# Designing a nanobody against a RelE/ParE family toxin

The starting design is a 121-residue nanobody that sits against the strands and adjoining loops of its target, a type II toxin-antitoxin system RelE/ParE family toxin from Sulfurimonas. All structures and binding outcomes here are computed, not measured.

Target sequence: MKIKVLFTSNAVHKLDKIADYIYEKTQSKKLTRNYLKKLREFLASTLQNFPKAGRPADEIYKNTRKLVYQSYSIIYSYDDEEDHIVYILTLYRENLP

Starting nanobody: QVQLVESGGGLVQAGGSLRLSCAASGFTSSNIIMHWYRQAPGKEREWVAAINTTTGQTHYADSVKGRFTISRDNAKNTVYLQMNSLKPEDTAVYYCNVVEFPGPPNPKRYWGQGTQVTVSA

Computed backbone of the complex, before any changes:
Amino acid sequence: MKIKVLFTSNAVHKLDKIADYIYEKTQSKKLTRNYLKKLREFLASTLQNFPKAGRPADEIYKNTRKLVYQSYSIIYSYDDEEDHIVYILTLYRENLP
Amino acid sequence: QVQLVESGGGLVQAGGSLRLSCAASGFTSSNIIMHWYRQAPGKEREWVAAINTTTGQTHYADSVKGRFTISRDNAKNTVYLQMNSLKPEDTAVYYCNVVEFPGPPNPKRYWGQGTQVTVSA
Repeated sequence: MKIKVLFTSNAVHKLDKIADYIYEKTQSKKLTRNYLKKLREFLASTLQNFPKAGRPADEIYKNTRKLVYQSYSIIYSYDDEEDHIVYILTLYRENLP
Repeated sequence: QVQLVESGGGLVQAGGSLRLSCAASGFTSSNIIMHWYRQAPGKEREWVAAINTTTGQTHYADSVKGRFTISRDNAKNTVYLQMNSLKPEDTAVYYCNVVEFPGPPNPKRYWGQGTQVTVSA
């Protein structure tokens, strides 16, 4: 059965902040949209097939996992005893200067 | 206190329509995803649809796409499931499920008591 990957409102807000950062760095709306598209596609395809691909991240938030994409950490929840849904909870830059 | 009140179930002939309602109250966060699930006798509970009540984004199971529409009325804190072109295989108890993310993200899950939908041939 295929796992559903849903973004919380907080995760969508964080994606908007990532978009602002990419636009400031590239000055290109096209490059910015493409980057966010690839990030969303990576999360969907990876976690639909491998919902436990991220390491446990209880030290960050209880009952969560952490997946890394390039310089971004993605915190998500998946509880195979409750439902077959992955919730993307937040995203942030790994190793920020 | 969190409360979920489902309504709108009933008996309907195949090809007919029903609209289910789930009125939700008592949440401390607006970061909520609402779901409909259904369970037929002797079968596993099946996910049907979801809506993010803040962004309006919707999702559907393949078995109901094009026939069912999930929607919201945020002023009433109510989510609806419009079920059209009903088939006997849609017969089930339909459950409202709410997942709240009251940051830091520690999801809390709440279930309604269910409403029976019976579709006769």

Numbering runs sequentially along each chain, without an antibody scheme. The nanobody's I33, H35, V99 and F101 gather around target Y87. Its CDR2 loop hydrogen-bonds to target F7 and S9, while CDR3 reaches target Y61, L89, E82 and D83.

Each trial mutates the parent, the best nanobody so far, and is compared with it.

## Trial 1

Problem: N52 hydrogen-bonds to the target's F7 backbone and S9, while F101 lies against target T8, Y87 and L89. What do N52→F and F101→G do?

Solution: The variant is far less likely to bind, by the model, and cannot be placed reliably. Losing both a polar anchor and a large ring could explain this.

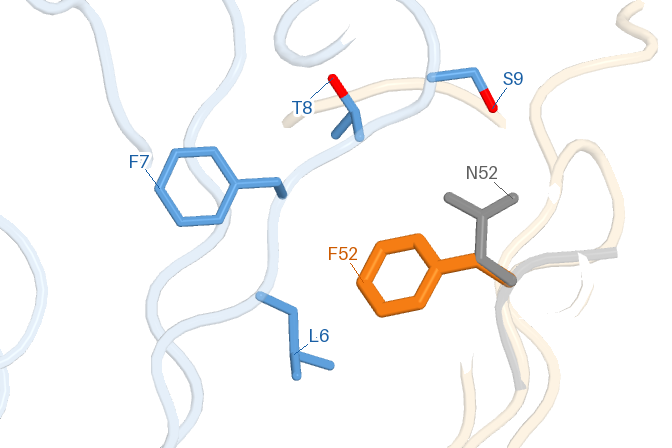
N52→F laid onto the parent's pose near target F7 and S9, with the old side chain gray, the new orange and the target blue. Here and below, any dashes link polar atoms that lie close in one sampled model; the text goes by what most predictions agree on, which may be fewer bonds.

## Trial 2

Problem: N31 hydrogen-bonds to the target's S9 backbone, and P107 has no consistent partner. How do N31→D, N52→D, F101→I and P107→A fare?

Solution: They are predicted to impair binding severely, leaving the pose uncertain. Aspartate cannot donate hydrogen bonds as asparagine does, and isoleucine lacks a flat ring; either may matter.

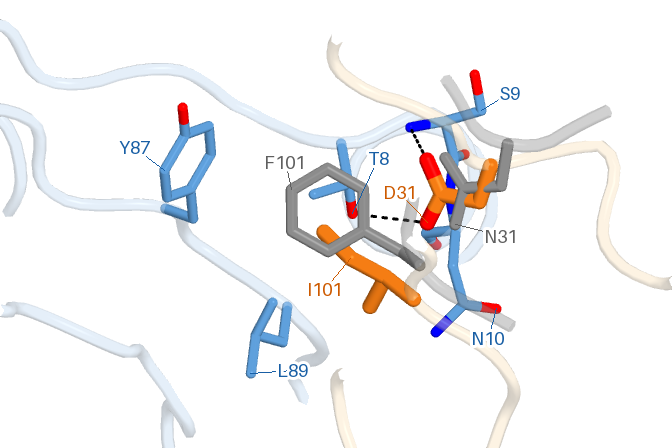
N31→D and F101→I beside target T8, S9, Y87 and L89.

## Trial 3

Problem: N52→Q lengthens the side chain bonded to target F7 and S9, and P107→Y replaces an unengaged proline. What follows?

Solution: A weaker binder is expected, with no dependable pose. Glutamine may overshoot asparagine's partners, though the tyrosine could also be responsible.

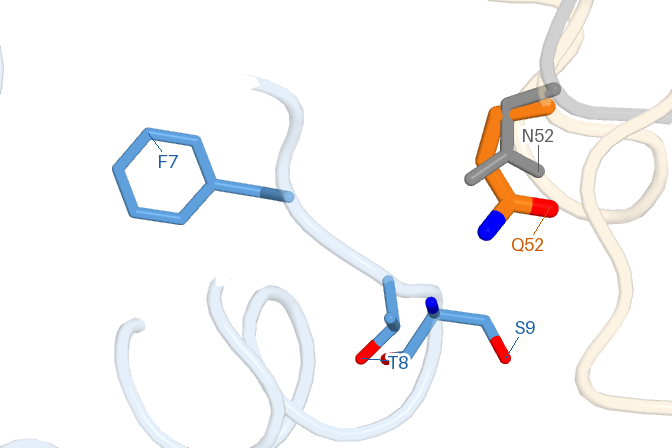
N52→Q beside target F7, T8 and S9.

## Trial 4

Problem: N31 meets the target's S9 backbone, and F101 covers target T8, Y87 and L89. What about N31→Y with F101→Q?

Solution: The pair is predicted to destabilize the complex greatly, and its geometry is unresolved. A polar amide probably substitutes poorly for a ring on this largely hydrophobic patch.

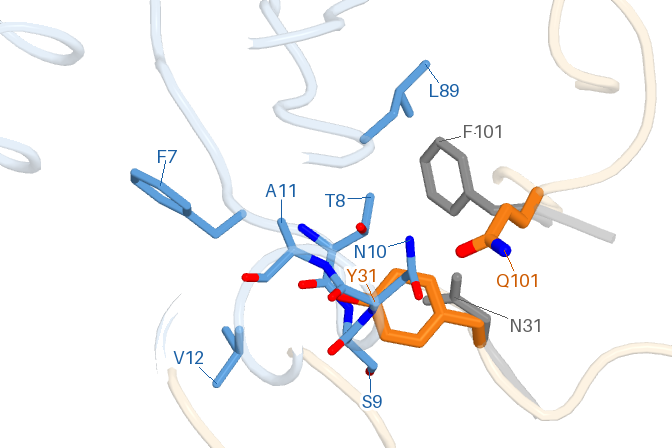
F101→Q and N31→Y laid onto the parent's pose near target T8, S9 and L89.

## Trial 5

Problem: N31 and T54 both hydrogen-bond to target S9. What happens with N31→S and T54→D?

Solution: Binding is predicted to improve, and this becomes the parent. S31 only grazes target S9, while D54 keeps the close contact and hydrogen bond. Aspartate may be a better acceptor for serine, but neither mutation is tested alone.

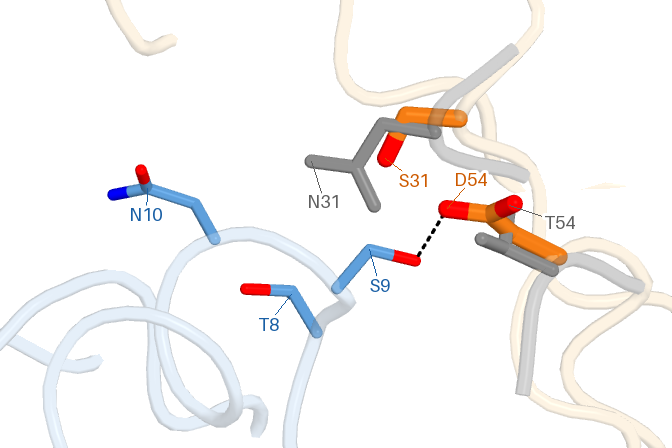
T54→D and N31→S beside target T8, S9 and N10.

## Trial 6

Problem: H35 hydrogen-bonds to target Y87, and N52 to target F7 and S9. How does the design respond to H35→F and N52→Y?

Solution: By the model, it is much less likely to bind, and no trustworthy pose emerges. Phenylalanine cannot keep histidine's hydrogen bond, and tyrosine may crowd asparagine's site.

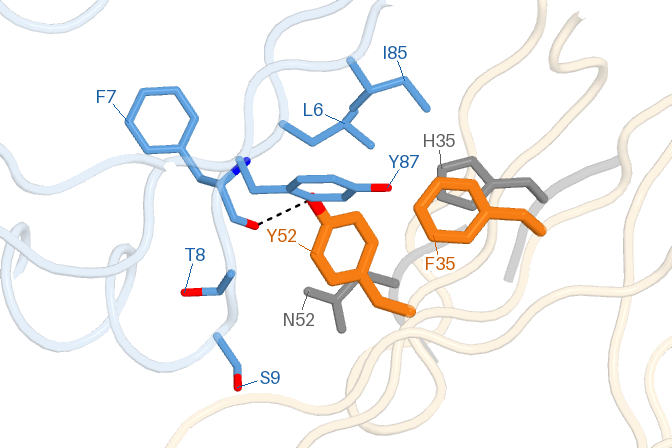
N52→Y and H35→F near target F7, S9 and Y87.

## Trial 7

Problem: G103, in CDR3, makes no lasting contact with the target. Does G103→S matter?

Solution: It is predicted to stabilize the complex and is carried forward. S103 also stays clear of the target, and the nanobody's T55 loses contact with target S9. These contacts do not explain the gain; serine may restrict the loop's flexibility.

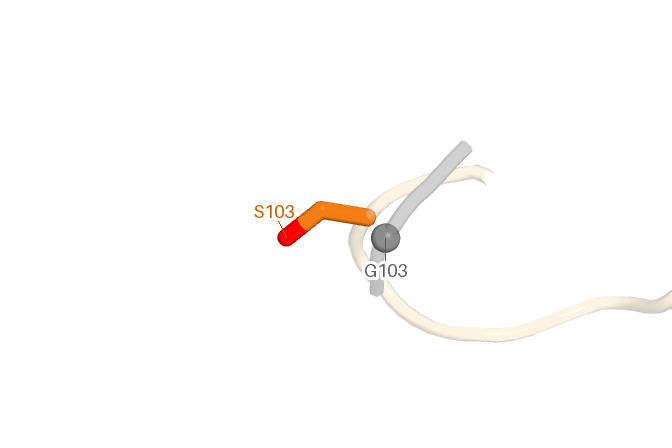
G103→S, with no target residue close enough to draw.

## Trial 8

Problem: H35 bonds to target Y87, D54 bonds to target S9, P104 rests on target Y61, and P107 now skims target S77 and L89. What do H35→W, D54→Y, P104→W and P107→L do?

Solution: The expected result is a much weaker binder with no reliable placement. Four larger side chains may overfill the interface and disrupt its hydrogen bonds.

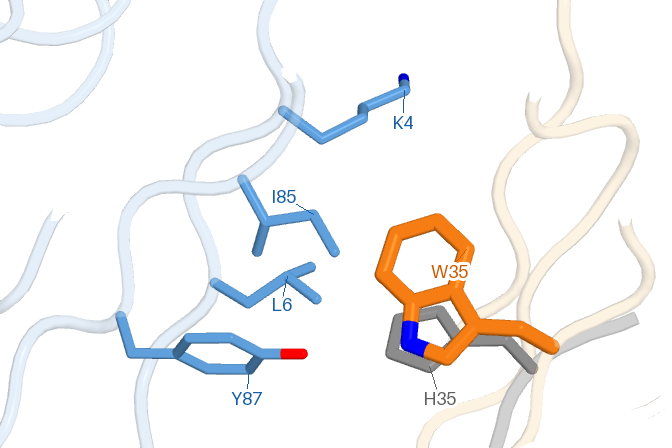
H35→W near target L6, I85 and Y87.

## Trial 9

Problem: V99 and F101 contact target Y87, P104 contacts target Y61, and R109 forms a salt bridge with target D83. What about V99→N, F101→I, P104→Q and R109→M?

Solution: Predicted binding is sharply impaired, and the model cannot settle on a pose. Methionine removes the charge, while the other mutations plausibly erode hydrophobic packing.

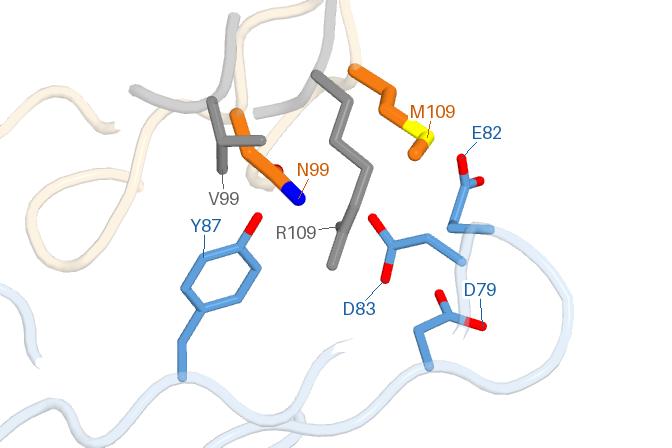
R109→M and V99→N laid onto the parent's pose near target E82, D83 and Y87.

## Trial 10

Problem: P104 rests on target Y61, while R109 lies against target E82 and D83, pairing with the latter. How do P104→I and R109→K fare?

Solution: The variant is less likely to bind, by the model. I104 reaches target N10, Y61 and T90, and the nanobody's Y37 gains a hydrogen bond to target D83. K109 keeps the salt bridge but loses arginine's packing, which might offset those additions.

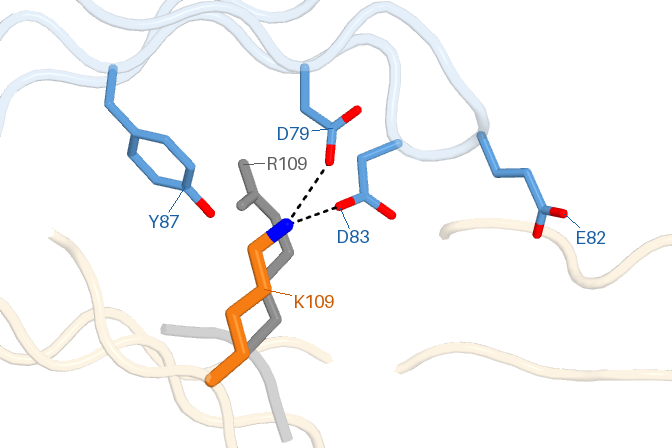
R109→K near target D79, E82 and D83.

## Trial 11

Problem: F101 covers target T8, Y87 and L89, and P104 meets target Y61. What follows from F101→L and P104→Q?

Solution: A large destabilization of the complex is predicted, with the pose in doubt. Hydrophobicity alone may not suffice at 101, although the glutamine could share the blame.

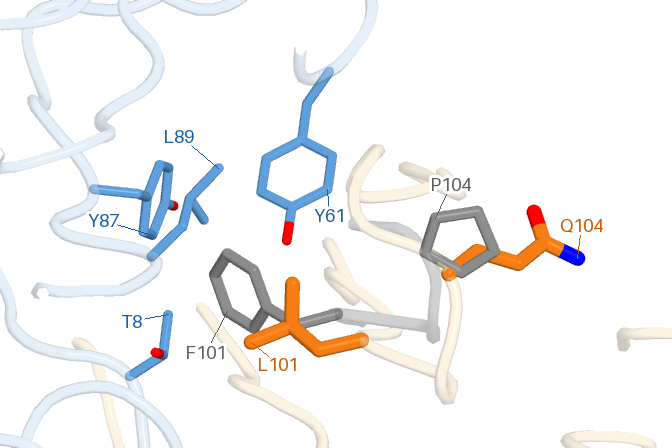
F101→L and P104→Q near target T8, Y61, Y87 and L89.

## Trial 12

Problem: P105 nestles against target Y61 and L89. What does P105→T do?

Solution: It is predicted to impair binding. T105 only brushes target Y61 and loses L89. Proline probably supplies both a nonpolar surface and a rigid bend in the loop.

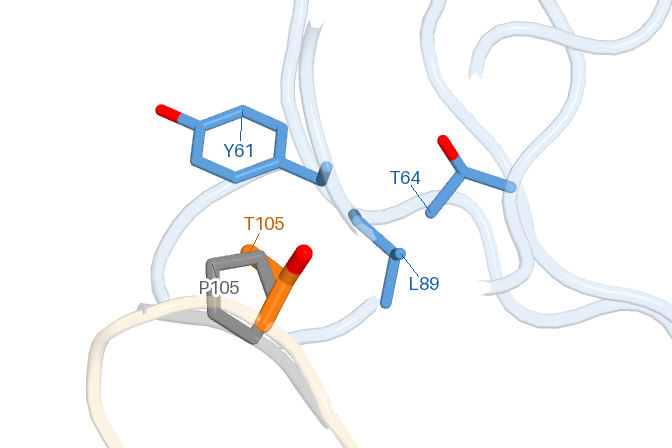
P105→T near target Y61, T64 and L89.

## Trial 13

Problem: N52 and D54 bond to target S9, F101 covers target Y87 and L89, and P107 skims target S77 and L89. What about N52→T, D54→E, F101→W and P107→W?

Solution: This is expected to be a far weaker binder, and its placement is unclear. Altered reach may break the CDR2 hydrogen bonds, and two tryptophans may crowd CDR3.

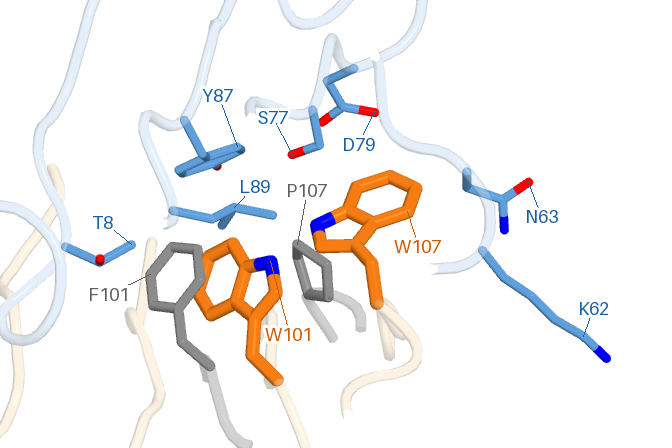
F101→W and P107→W near target T8, S77, Y87 and L89.

## Trial 14

Problem: A50 lightly contacts target L6. How does A50→N fare?

Solution: The model rates it less likely to bind. N50 makes the same faint contact, so the contacts offer little explanation. An unpaired amide beside leucine may be costly.

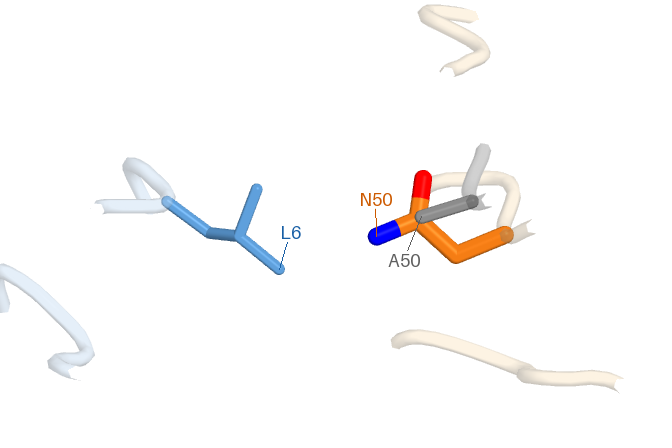
A50→N beside target L6.

## Trial 15

Problem: T53 has no regular partner, P104 meets target Y61, P107 skims target S77 and L89, and R109 pairs with target D83. What do T53→V, P104→I, P107→R and R109→K do?

Solution: Together they are predicted to improve binding, and all four enter the parent. I104 contacts target Y61, L89 and T90, while the nanobody's P105 gives up L89. R107 hydrogen-bonds to target S77 and lies against Y87. K109 pairs with both target E82 and D83, and V53 remains unengaged.

Since P104→I and R109→K lost in trial 10, the difference involves V53, R107 or both. The new contacts make R107 the likelier contributor.

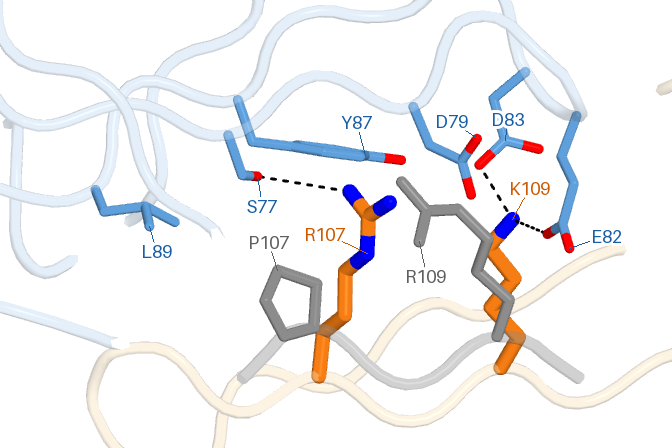
R109→K and P107→R near target S77, D79, E82, D83 and Y87.

## Trial 16

Problem: A50 grazes target L6, and N52 bonds to target F7 and S9. What happens with A50→S and N52→G?

Solution: The complex is predicted to be destabilized. S50 still grazes target L6, but G52 loses both hydrogen bonds, which is the likelier cause.

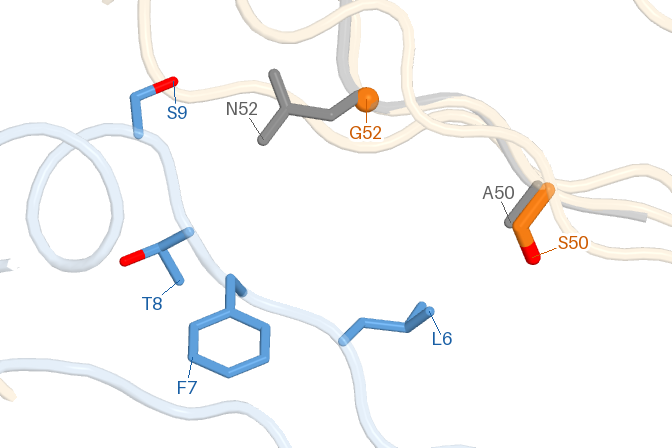
N52→G and A50→S near target L6, F7 and S9.

## Trial 17

Problem: M34 makes no sustained target contact, and T55 now rests against target V12. How do M34→A and T55→V fare?

Solution: A stronger binder is expected, and both mutations are kept. A34 stays out of the interface, and V55 retains the contact with target V12. Swapping a hydroxyl for a methyl may suit that nonpolar partner, though A34 could contribute indirectly.

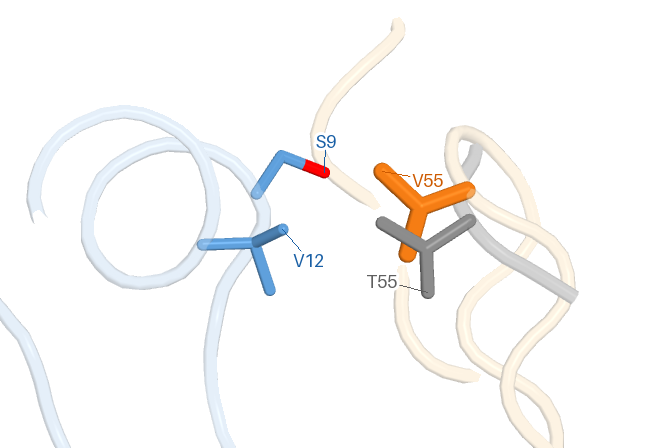
T55→V beside target S9 and V12.

## Trial 18

Problem: A50 grazes target L6, V99 contacts target Y87, F101 covers target T8, Y87 and L89, and P105 meets target Y61. What about A50→G, V99→L, F101→T and P105→M?

Solution: Binding is predicted to suffer greatly. L99 and M105 keep their partners, but G50 loses contact and T101 merely brushes target T8. The nanobody's I33 shifts from target L6 to T8, and its H35 gains target I85. At target D83, the nanobody's R45 loses a salt bridge and its Y37 bonds to the backbone instead. Removing the central ring may unsettle the whole interface.

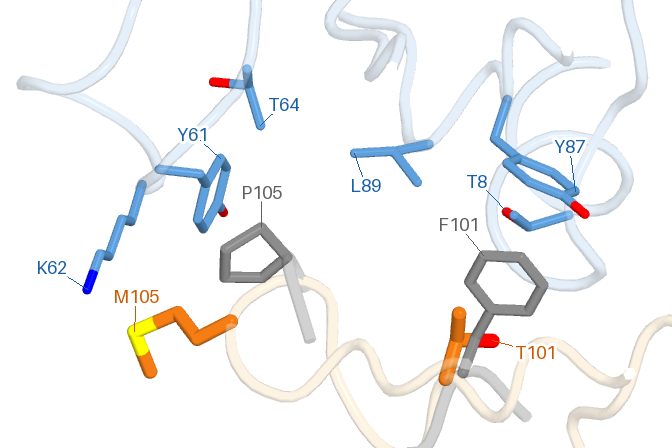
P105→M and F101→T near target T8, Y61, Y87 and L89.

## Trial 19

Problem: A50 sits at the edge of target L6. What does A50→R do?

Solution: The variant is far less likely to bind, by the model, and has no credible pose. A long, charged side chain probably fits poorly in this small, nonpolar space.

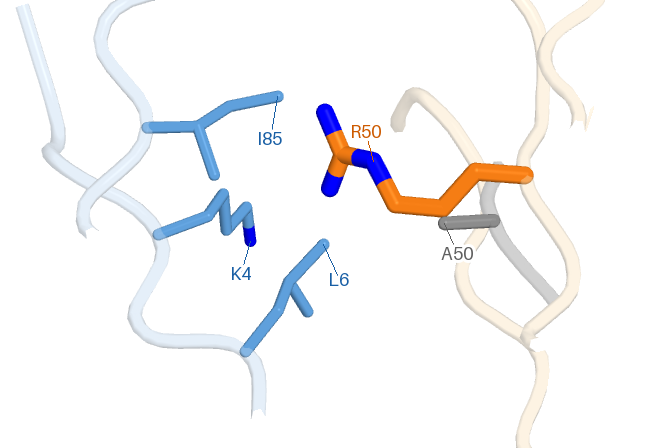
A50→R near target K4, L6 and I85.

## What this target wants

The best design is the one from trial 17, carrying N31→S, M34→A, T53→V, T54→D, T55→V, G103→S, P104→I, P107→R and R109→K. It is expected to be a much stronger binder than the start, and its interface is modelled with confidence.

Final nanobody: QVQLVESGGGLVQAGGSLRLSCAASGFTSSSIIAHWYRQAPGKEREWVAAINVDVGQTHYADSVKGRFTISRDNAKNTVYLQMNSLKPEDTAVYYCNVVEFPSIPNRKKYWGQGTQVTVSA

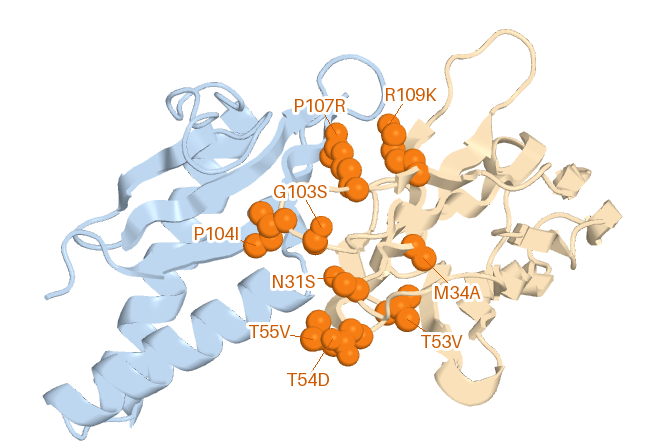
The final complex, with the target pale blue, the nanobody pale orange and the changed side chains as orange spheres.

The predictions favor a hydrophobic center. The nanobody's I33, V99 and F101 surround target Y87, with H35 supplying a hydrogen bond, while I104 and P105 cover target Y61. Its W47 and H59 rest on target K4 and L6.

At target F7 and S9, they favor short polar side chains, the nanobody's N52 and D54, with nonpolar V55 beside target V12. The target's acidic patch suits positive charge: in the final model, the nanobody's R107 pairs with D79, K109 with D79, E82 and D83, and R45 with D83, to which Y37 also hydrogen-bonds. Away from the contacts, serine is preferred to glycine at nanobody position 103.

The predictions discourage larger polar or charged residues at nanobody position 50, threonine at 105, and replacing N52 or F101. Every variant altering either of those two fares worse, although each also carries other mutations.